# Designing a minibinder against a polymer-forming cytoskeletal protein

A phenylalanine sits on one strand of our target, a polymer-forming cytoskeletal protein, offering a broad aromatic face among smaller hydrophobic and polar neighbors. Our minibinder is 81 residues long. Every structure here is predicted, and each effect comes from comparing modelled interfaces rather than from measurement.

Target sequence: MAMLKKEEELPRSSGEVNAVLGRGTEFEGKLTFEGEVRIAGKFTGEIFSKDRLQIDDSARIKAEISTGSLVVYGEITGNIRATQLVELKASARVKGNIETPSLVIERGVIFEGSCKMENLGKGGATVTALPKAEEKK

Starting binder: GTRKFVLIKRDKDGREVRFDITATFYEREEKGRKVNILDINITENNGKTVRLRLEFPEKKGESPEAFAAKIVFQILNFLLQ

Computed backbone of the complex, before any changes:
């Protein structure tokens, strides 16, 4: 059978293998995964991984989330724990608590909740507590 | 049961992209309750893989097998985009 190997540099940007829970999906339960997963539908429950999770702009998540890295374009209600990074993109809406060593928030994000980063933010973290409130305009 | 799918498409450069997908559905008992398990493995011909386990309780009104099949077909459709 064909041997698994690192491919000959196939396109990698958004072309990486992704399992996507699509827009028509309404799932309630527990998701555990390895690799890179995107959610574009409705998910309620728990999500666990050591790897990367992306929440697409169409996604509506009500869940406890524990991942390695998390990128959010859509809506999340619940607690988020990421061991490496949480990135909130401009379209993101997050209500709940975030625990992560690194938090990146783009302009335009709506975040309502708290963020805990004490062990990692002192030396060089790039944390913006609330997106637009910092401008005071 | 277990179902296997092979998807083949061409990327923008005309190169063949192959996905091998295995979807396994079964029930497990936890604390006296039945829990439905859907395991999905996706392997691309460049070697990259994704493994998912979806655990969900029995729900009134829809066969858990039918629901699992819907999830699998949505994933297949996305891979073919």
């Amino acid at each position: 059978m064909a041997m698994l190997k690192k491919e000959e540099e196939l396109p990698r940007s958004s072309g990486e293998v992704n399992a996507v829970l699509g827009r028509g999906t309404e799932f309630e339960g527990k998701l555990t995964f390895e690799g890179e997963v995107r959610i574009a539908g409705k998910f309620t429950g728990e999500i666990f991984s050591k790897d990367r999770l992306q929440i697409d702009d169409s996604a509506r998540i009500k869940a406890e989330i524990s991942t390695g890295s998390l990128v959010v374009y859509g809506e999340i209600t619940g607690n988020i724990r990421a061991t490496q990074l949480v990135e909130l993109k401009a379209s993101a809406r997050v209500k709940g608590n975030i625990e992560t060593p690194s938090l990146v928030i783009e302009r335009g994000v709506i975040f309502e909740g708290s963020c805990k980063m004490e062990n990692l933010g002192k030396g060089g973290a790039t944390v913006t507590a609330l997106p637009k409130a910092e401008e005071k305009k | 049961g277990t179902r296997k799918f092979v998807l083949i498409k061409r990327d923008k450069d005309g190169r063949e992209v192959r996905f091998d997908i295995t979807a396994t559905f079964y029930e497990r008992e936890e604390k006296g309750r039945k829990v439905n398990i859907l395991d999905i493995n996706i392997t691309e011909n460049n070697g990259k893989t994704v493994r998912l386990r979806l655990e969900f309780p029995e729900k009134k009104g829809e066969s858990p097998e039918a629901f699992a099949a819907k999830i699998v077909f949505q994933i297949l459709n996305f891979l073919l985009q």

That phenylalanine is target F27. The binder's fourth strand pairs with the target backbone at K30, T32 and E34, while its helix lies over V20, T25 and F27. Each round mutates the working design, the best binder so far, and is compared with it. Mutations are always in the binder.

## Round 1

E44→H, V50→F and F67→A together are expected to hurt badly. Binder H44 still touches target V17, but bulky F50 on the fourth strand only grazes it. In the helix, alanine loses the ring contact with target F27. Both hydrophobic losses may contribute.

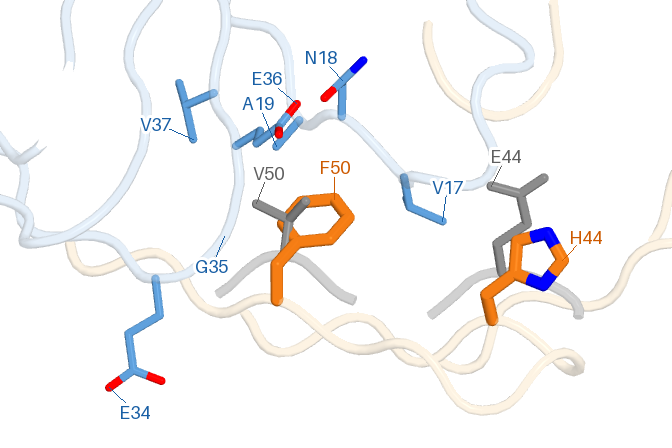
V50→F and E44→H near target V17 and E34, with old side chains gray, new ones orange and target residues blue. In every panel, a dashed line is a polar contact in that particular model; only those that persist from model to model count as bonds in the text.

## Round 2

K48→V, T49→H, Q74→N and L79→Q are expected to hurt. Binder H49 and Q79 gain hydrogen bonds to the target backbone, but N74 loses its bond to target T25, and binder positions 44, 48 and 50 release target V17. The new bonds apparently do not compensate.

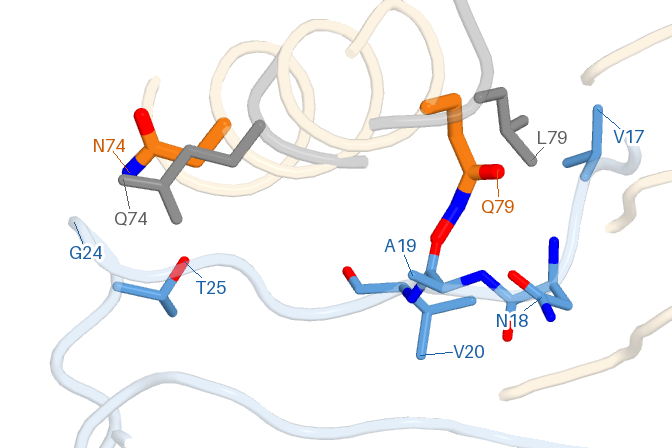
Q74→N and L79→Q near target N18 and T25, with the old binder overlaid on the new pose.

## Round 3

With I42→L, R51→D, E55→A and F67→Y, we expect serious harm. Binder D51 brings negative charge close to target E34, a likely repulsion, and A55 loses side-chain contact with target K30. Binder Y67 keeps target F27 and adds hydrogen bonds to the nearby backbone, but the pose shifts.

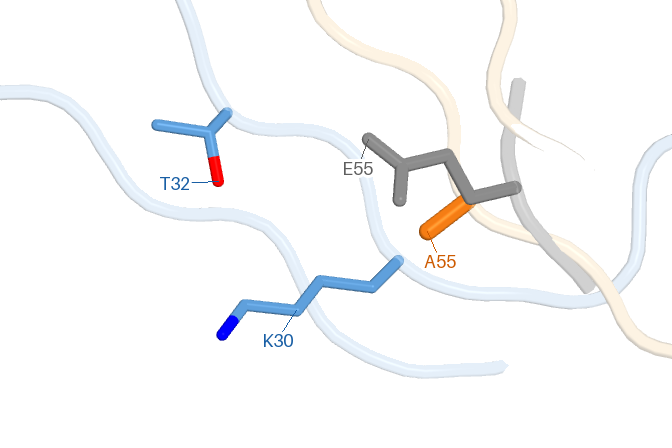
E55→A beside target K30 and T32.

## Round 4

D13→N, R53→Q and F67→M are expected to hurt greatly. Binder loop position 13 stays off the interface, and Q53 preserves the backbone bond to target T32. The visible loss is in the helix, where flexible methionine fails to reproduce the ring's contact with target F27.

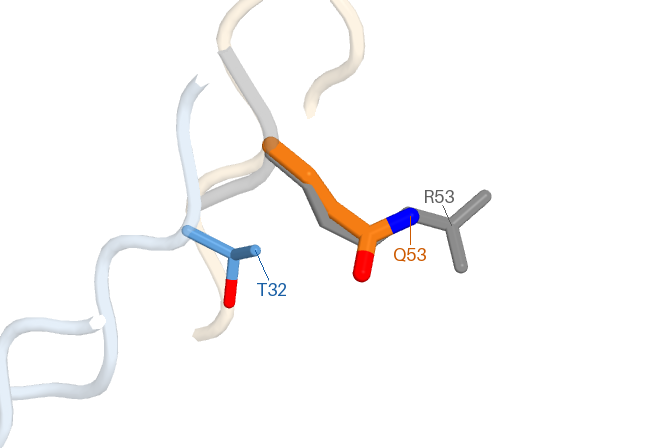
R53→Q beside target T32, with the old binder overlaid on the new pose.

## Round 5

R51→K, F78→Q and L79→Q are expected to make little difference, so the working design stays. Binder K51 keeps a positive charge by target E34. In the helix, Q78 retains target V20 but loses R38, while Q79 bonds to the backbone of target N18. Position 78 seems not to need a ring.

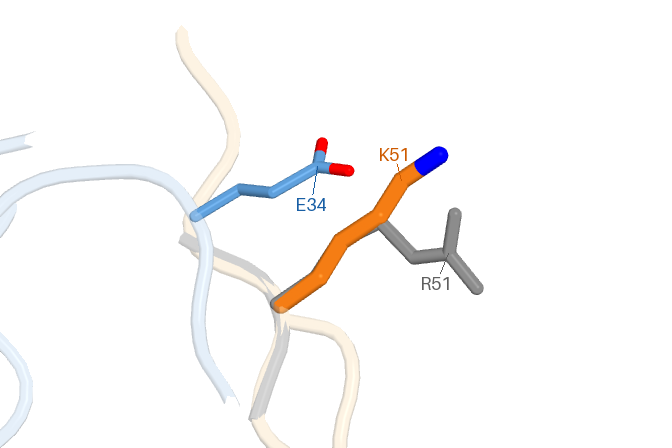
R51→K beside target E34.

## Round 6

Heavy damage is expected from D13→S, R51→F, I71→K and I75→K. Two helix isoleucines become charged, probably a poor match for target L21 and F27. Binder K71 loses target F27, K75 moves toward the target's G22–T25 loop, and in the shifted pose binder F67 also loses the ring.

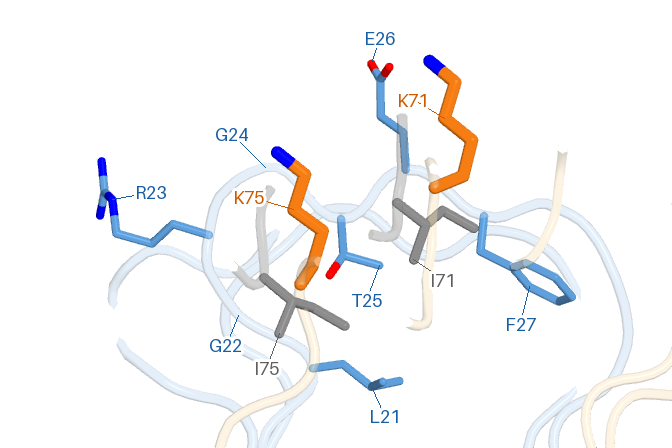
I75→K and I71→K near target L21, T25 and F27.

## Round 7

G47→Y, L52→T, E55→W and I75→F are expected to hurt severely. No reliable pose emerges, so new contacts cannot be read. Binder L52 had nestled against target A19, L31 and V37, a greasy pocket that smaller, polar threonine may fill poorly.

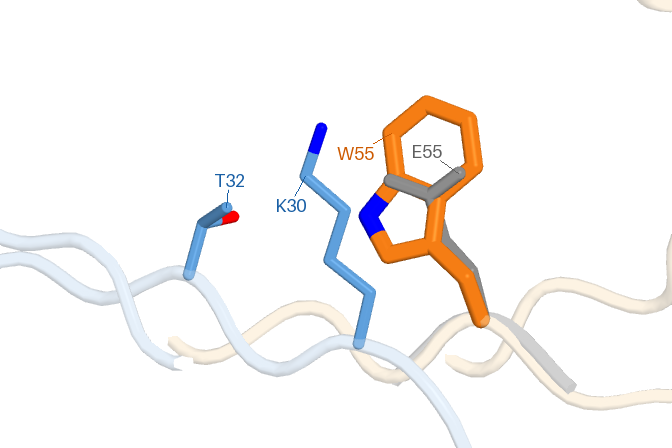
E55→W beside target K30 and T32.

## Round 8

R53→P, L54→V, E55→K and I75→V should also hurt sharply, and the binder's placement is uncertain. Proline has no backbone NH to donate, so it could disrupt strand pairing at target T32. Valine shortens the side chain that reached target L21, F27 and L31.

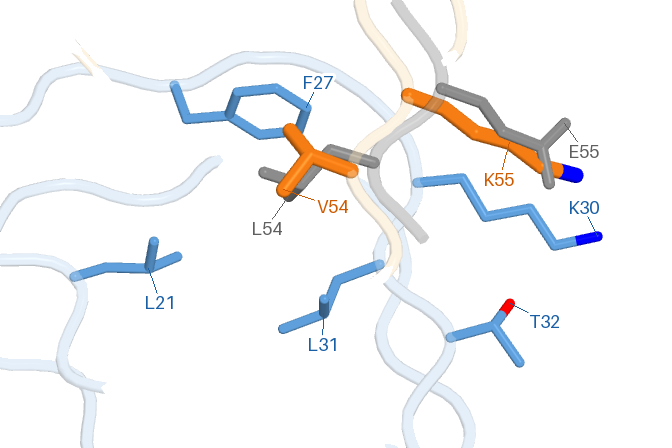
L54→V and E55→K near target F27, K30 and L31, overlaid on the earlier pose.

## Round 9

K48→S, L54→F, Q74→N and F78→Q are expected to help, and all enter the working design. Binder F54 meets target L21, F27 and L31 as leucine did, perhaps filling the space better. In the helix, N74 bonds to target T25 and the G22 backbone, while Q78 touches target V20 and G22. Both helix mutations appeared earlier without a gain, and no single mutation can take the credit.

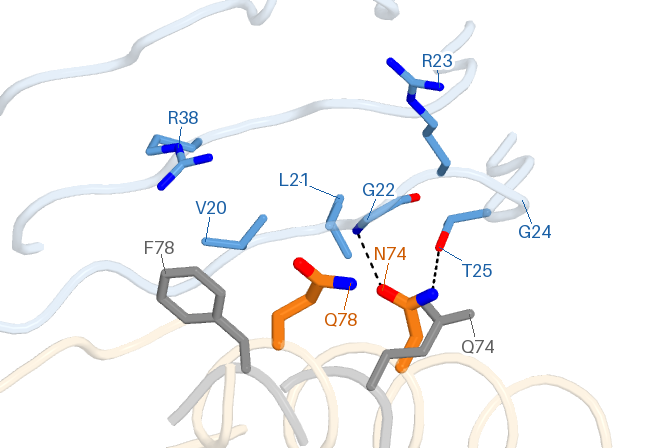
Q74→N and F78→Q near target V20, G22 and T25.

## Round 10

We expect V50→A, F54→L, F67→L and Q78→N to hurt. Each side chain shrinks and reaches less of the target: binder A50 slips from V17, L54 from L21, L67 from F27 and N78 from G22. Looser packing is the likely cost.

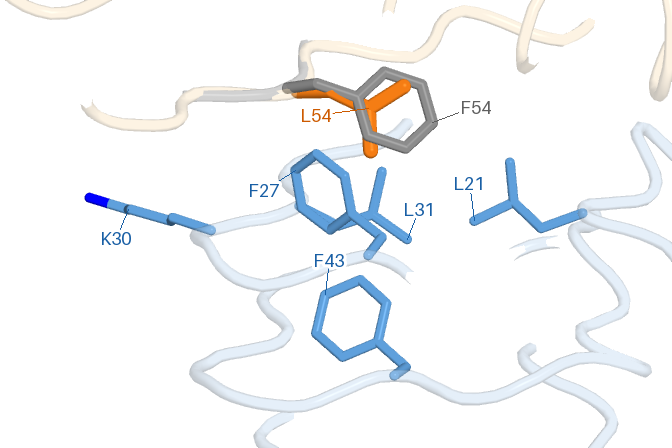
F54→L among target L21, F27 and L31.

## Round 11

D11→N, R15→Y, L52→V and Q78→A are expected to hurt. Binder Y15 gains contact with target R12, but V52 keeps only target F33, giving up A19, L31 and V37. Leucine's extra length appears useful here. Binder A78 also loses target G22.

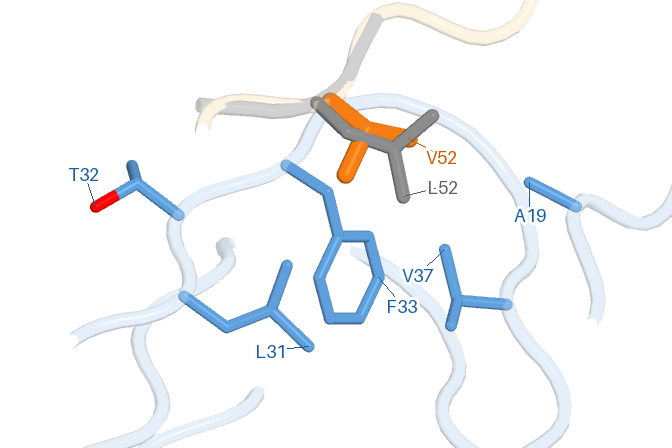
L52→V among target A19, L31, F33 and V37.

## Round 12

E44→R, E58→D and F73→R are expected to help, and all are carried forward. On the third strand, binder E44 had been only brushing the target. Arginine now bonds to the backbone of target G15 and lies against V17. Binder positions 58 and 73 make no steady contact, though indirect effects remain possible.

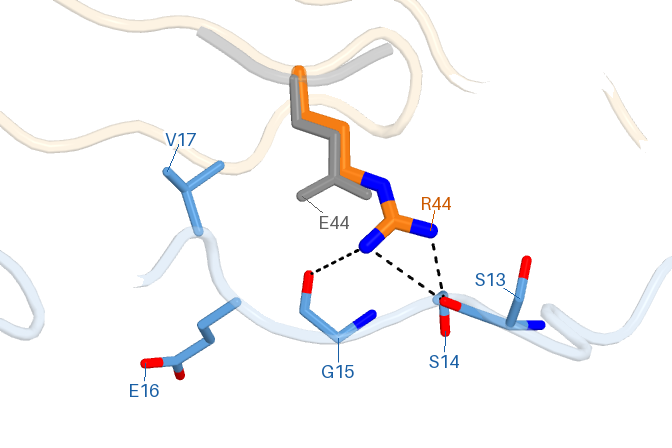
E44→R beside target G15, E16 and V17.

## Round 13

V50→T, E55→Q, F56→M and I75→T are expected to hurt substantially. Binder Q55 and M56 retain their partners, but the threonines surrender hydrophobic contacts: T50 trades target V17 and A19 for a bond to N18, and T75 leaves target L21. The pose shifts, and the bonds to target G15 disappear.

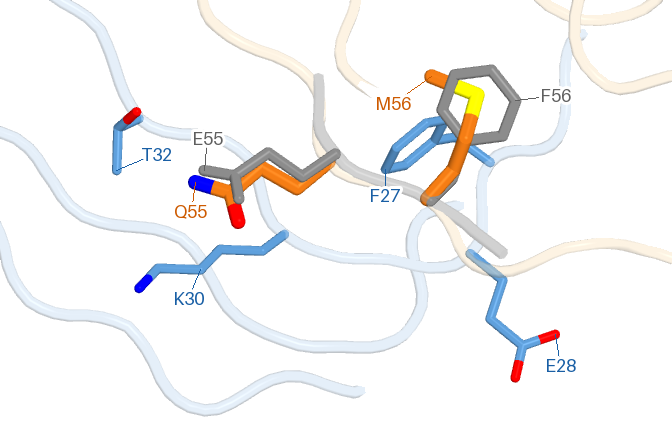
E55→Q and F56→M near target F27 and K30.

## Round 14

Major harm is expected from T49→L, R51→Y, L52→H and R53→L, all on the pairing strand. The modelled arrangement is too uncertain to interpret. Tyrosine cannot reproduce the salt bridge from binder R51 to target E34, and polar histidine probably suits the leucine's pocket poorly.

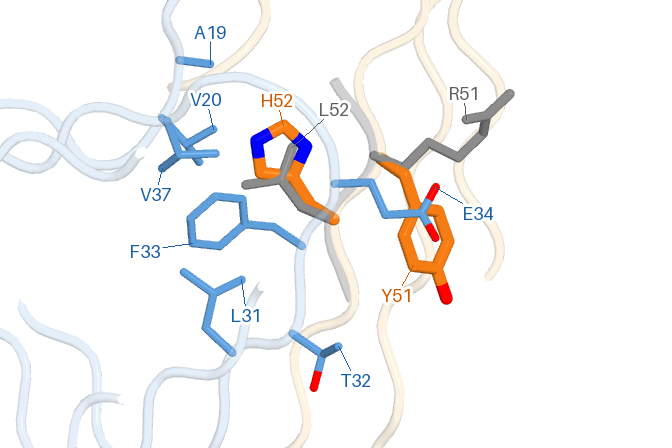
L52→H and R51→Y near target L31, E34 and V37.

## Round 15

E55→K, F67→Q and Q78→N are expected to hurt. Binder K55 keeps its backbone bond to target K30 but loses side-chain contact, possibly because both are positive. Binder Q67 releases target F27, and the shorter N78 again misses target G22.

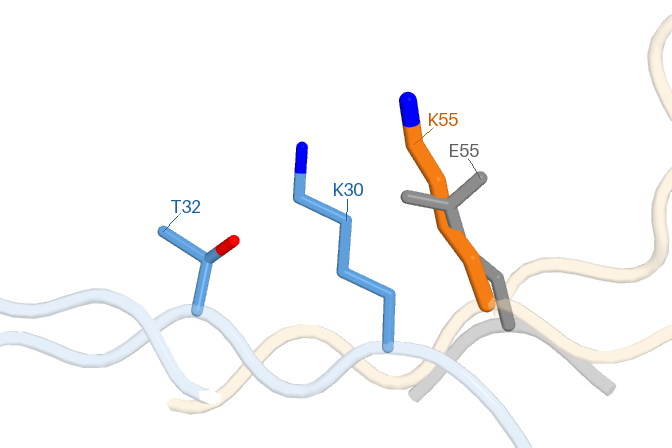
E55→K beside target K30 and T32.

## Round 16

D11→K, I71→R and L79→R should hurt considerably. Like lysine before it, arginine at helix position 71 loses close contact with target F27. The pose shifts and binder I75 leaves target L21, again suggesting that this patch disfavors charge.

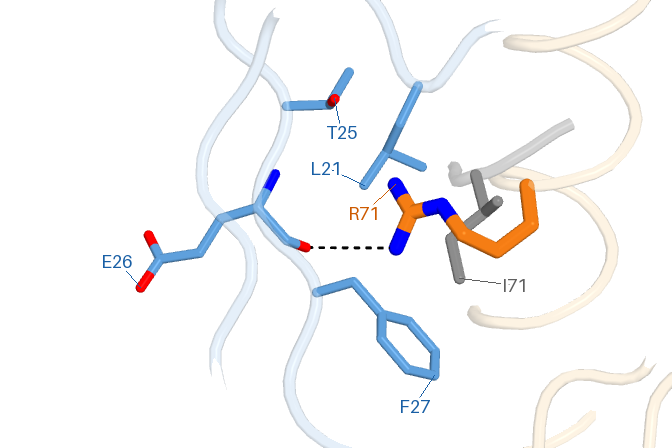
I71→R near target L21, E26 and F27.

## Round 17

For E55→P, F56→M, N74→F and Q78→L, the expectation is severe harm, with no dependable pose. Proline may break the strand pairing at target K30, and phenylalanine cannot make the side-chain hydrogen bond from binder N74 to target G22.

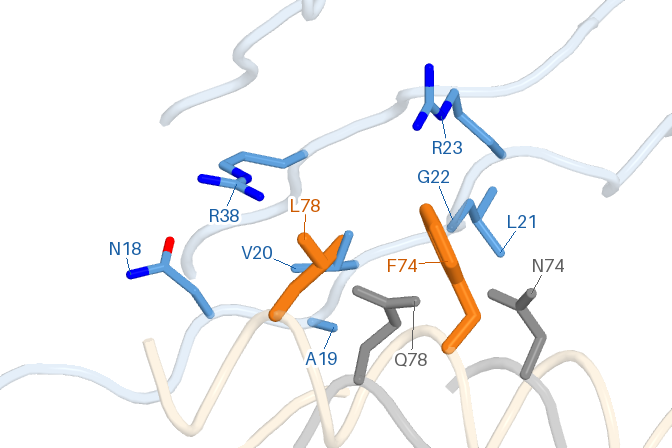
N74→F and Q78→L near target V20 and G22, overlaid on the earlier pose.

## Round 18

R44→Q, T49→S and F56→W are expected to neither help nor hurt appreciably, and are not kept. Binder W56 preserves aromatic contact with target F27, and S49 stays peripheral. Binder Q44 loses the bond to target G15, so either that bond is dispensable or another change offsets its loss.

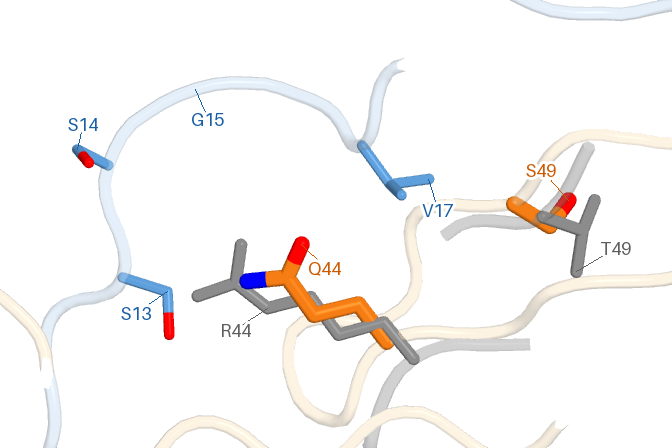
T49→S and R44→Q near target G15 and V17.

## What this target wants

The best design comes from round 12 and is predicted to bind far better than the start. It carries E44→R, K48→S, L54→F, E58→D, F73→R, Q74→N and F78→Q.

Final binder: GTRKFVLIKRDKDGREVRFDITATFYEREEKGRKVNILDINITRNNGSTVRLRFEFPDKKGESPEAFAAKIVRNILNQLLQ

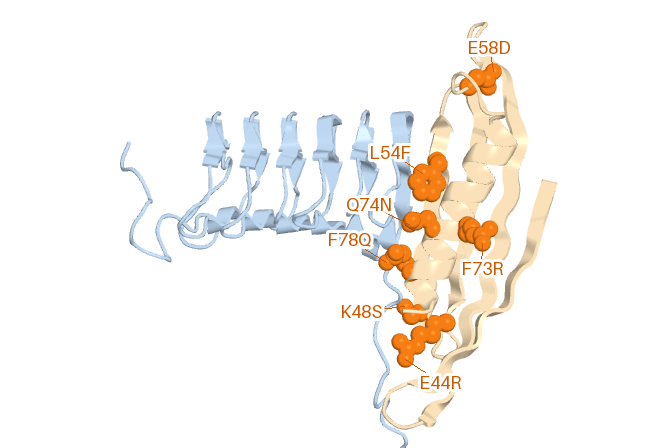
The final complex, with the target pale blue, the binder pale orange and side chains that differ from the start as orange spheres.

Because mutations came in groups, these preferences are inferences. The predictions favor an unbroken binder strand, with positions 51, 53 and 55 pairing to target E34, T32 and K30. They favor a positive side chain at 51 and glutamate at 55, complementing the target's charges.

Around target F27, they favor aromatic rings at binder positions 54, 56 and 67, plus isoleucine at 71. Every set replacing F67 fares worse, even with tyrosine. Binder L52 suits the pocket of target A19, L31, F33 and V37, while V50 covers target V17 and I75 covers target L21.

At the rim, polar side chains fit: binder N74 and Q78 by target G22, and the more replaceable R44 by target G15. The predictions disfavor proline in the pairing strand, like charges facing each other, and smaller, polar or charged substitutes in the hydrophobic center.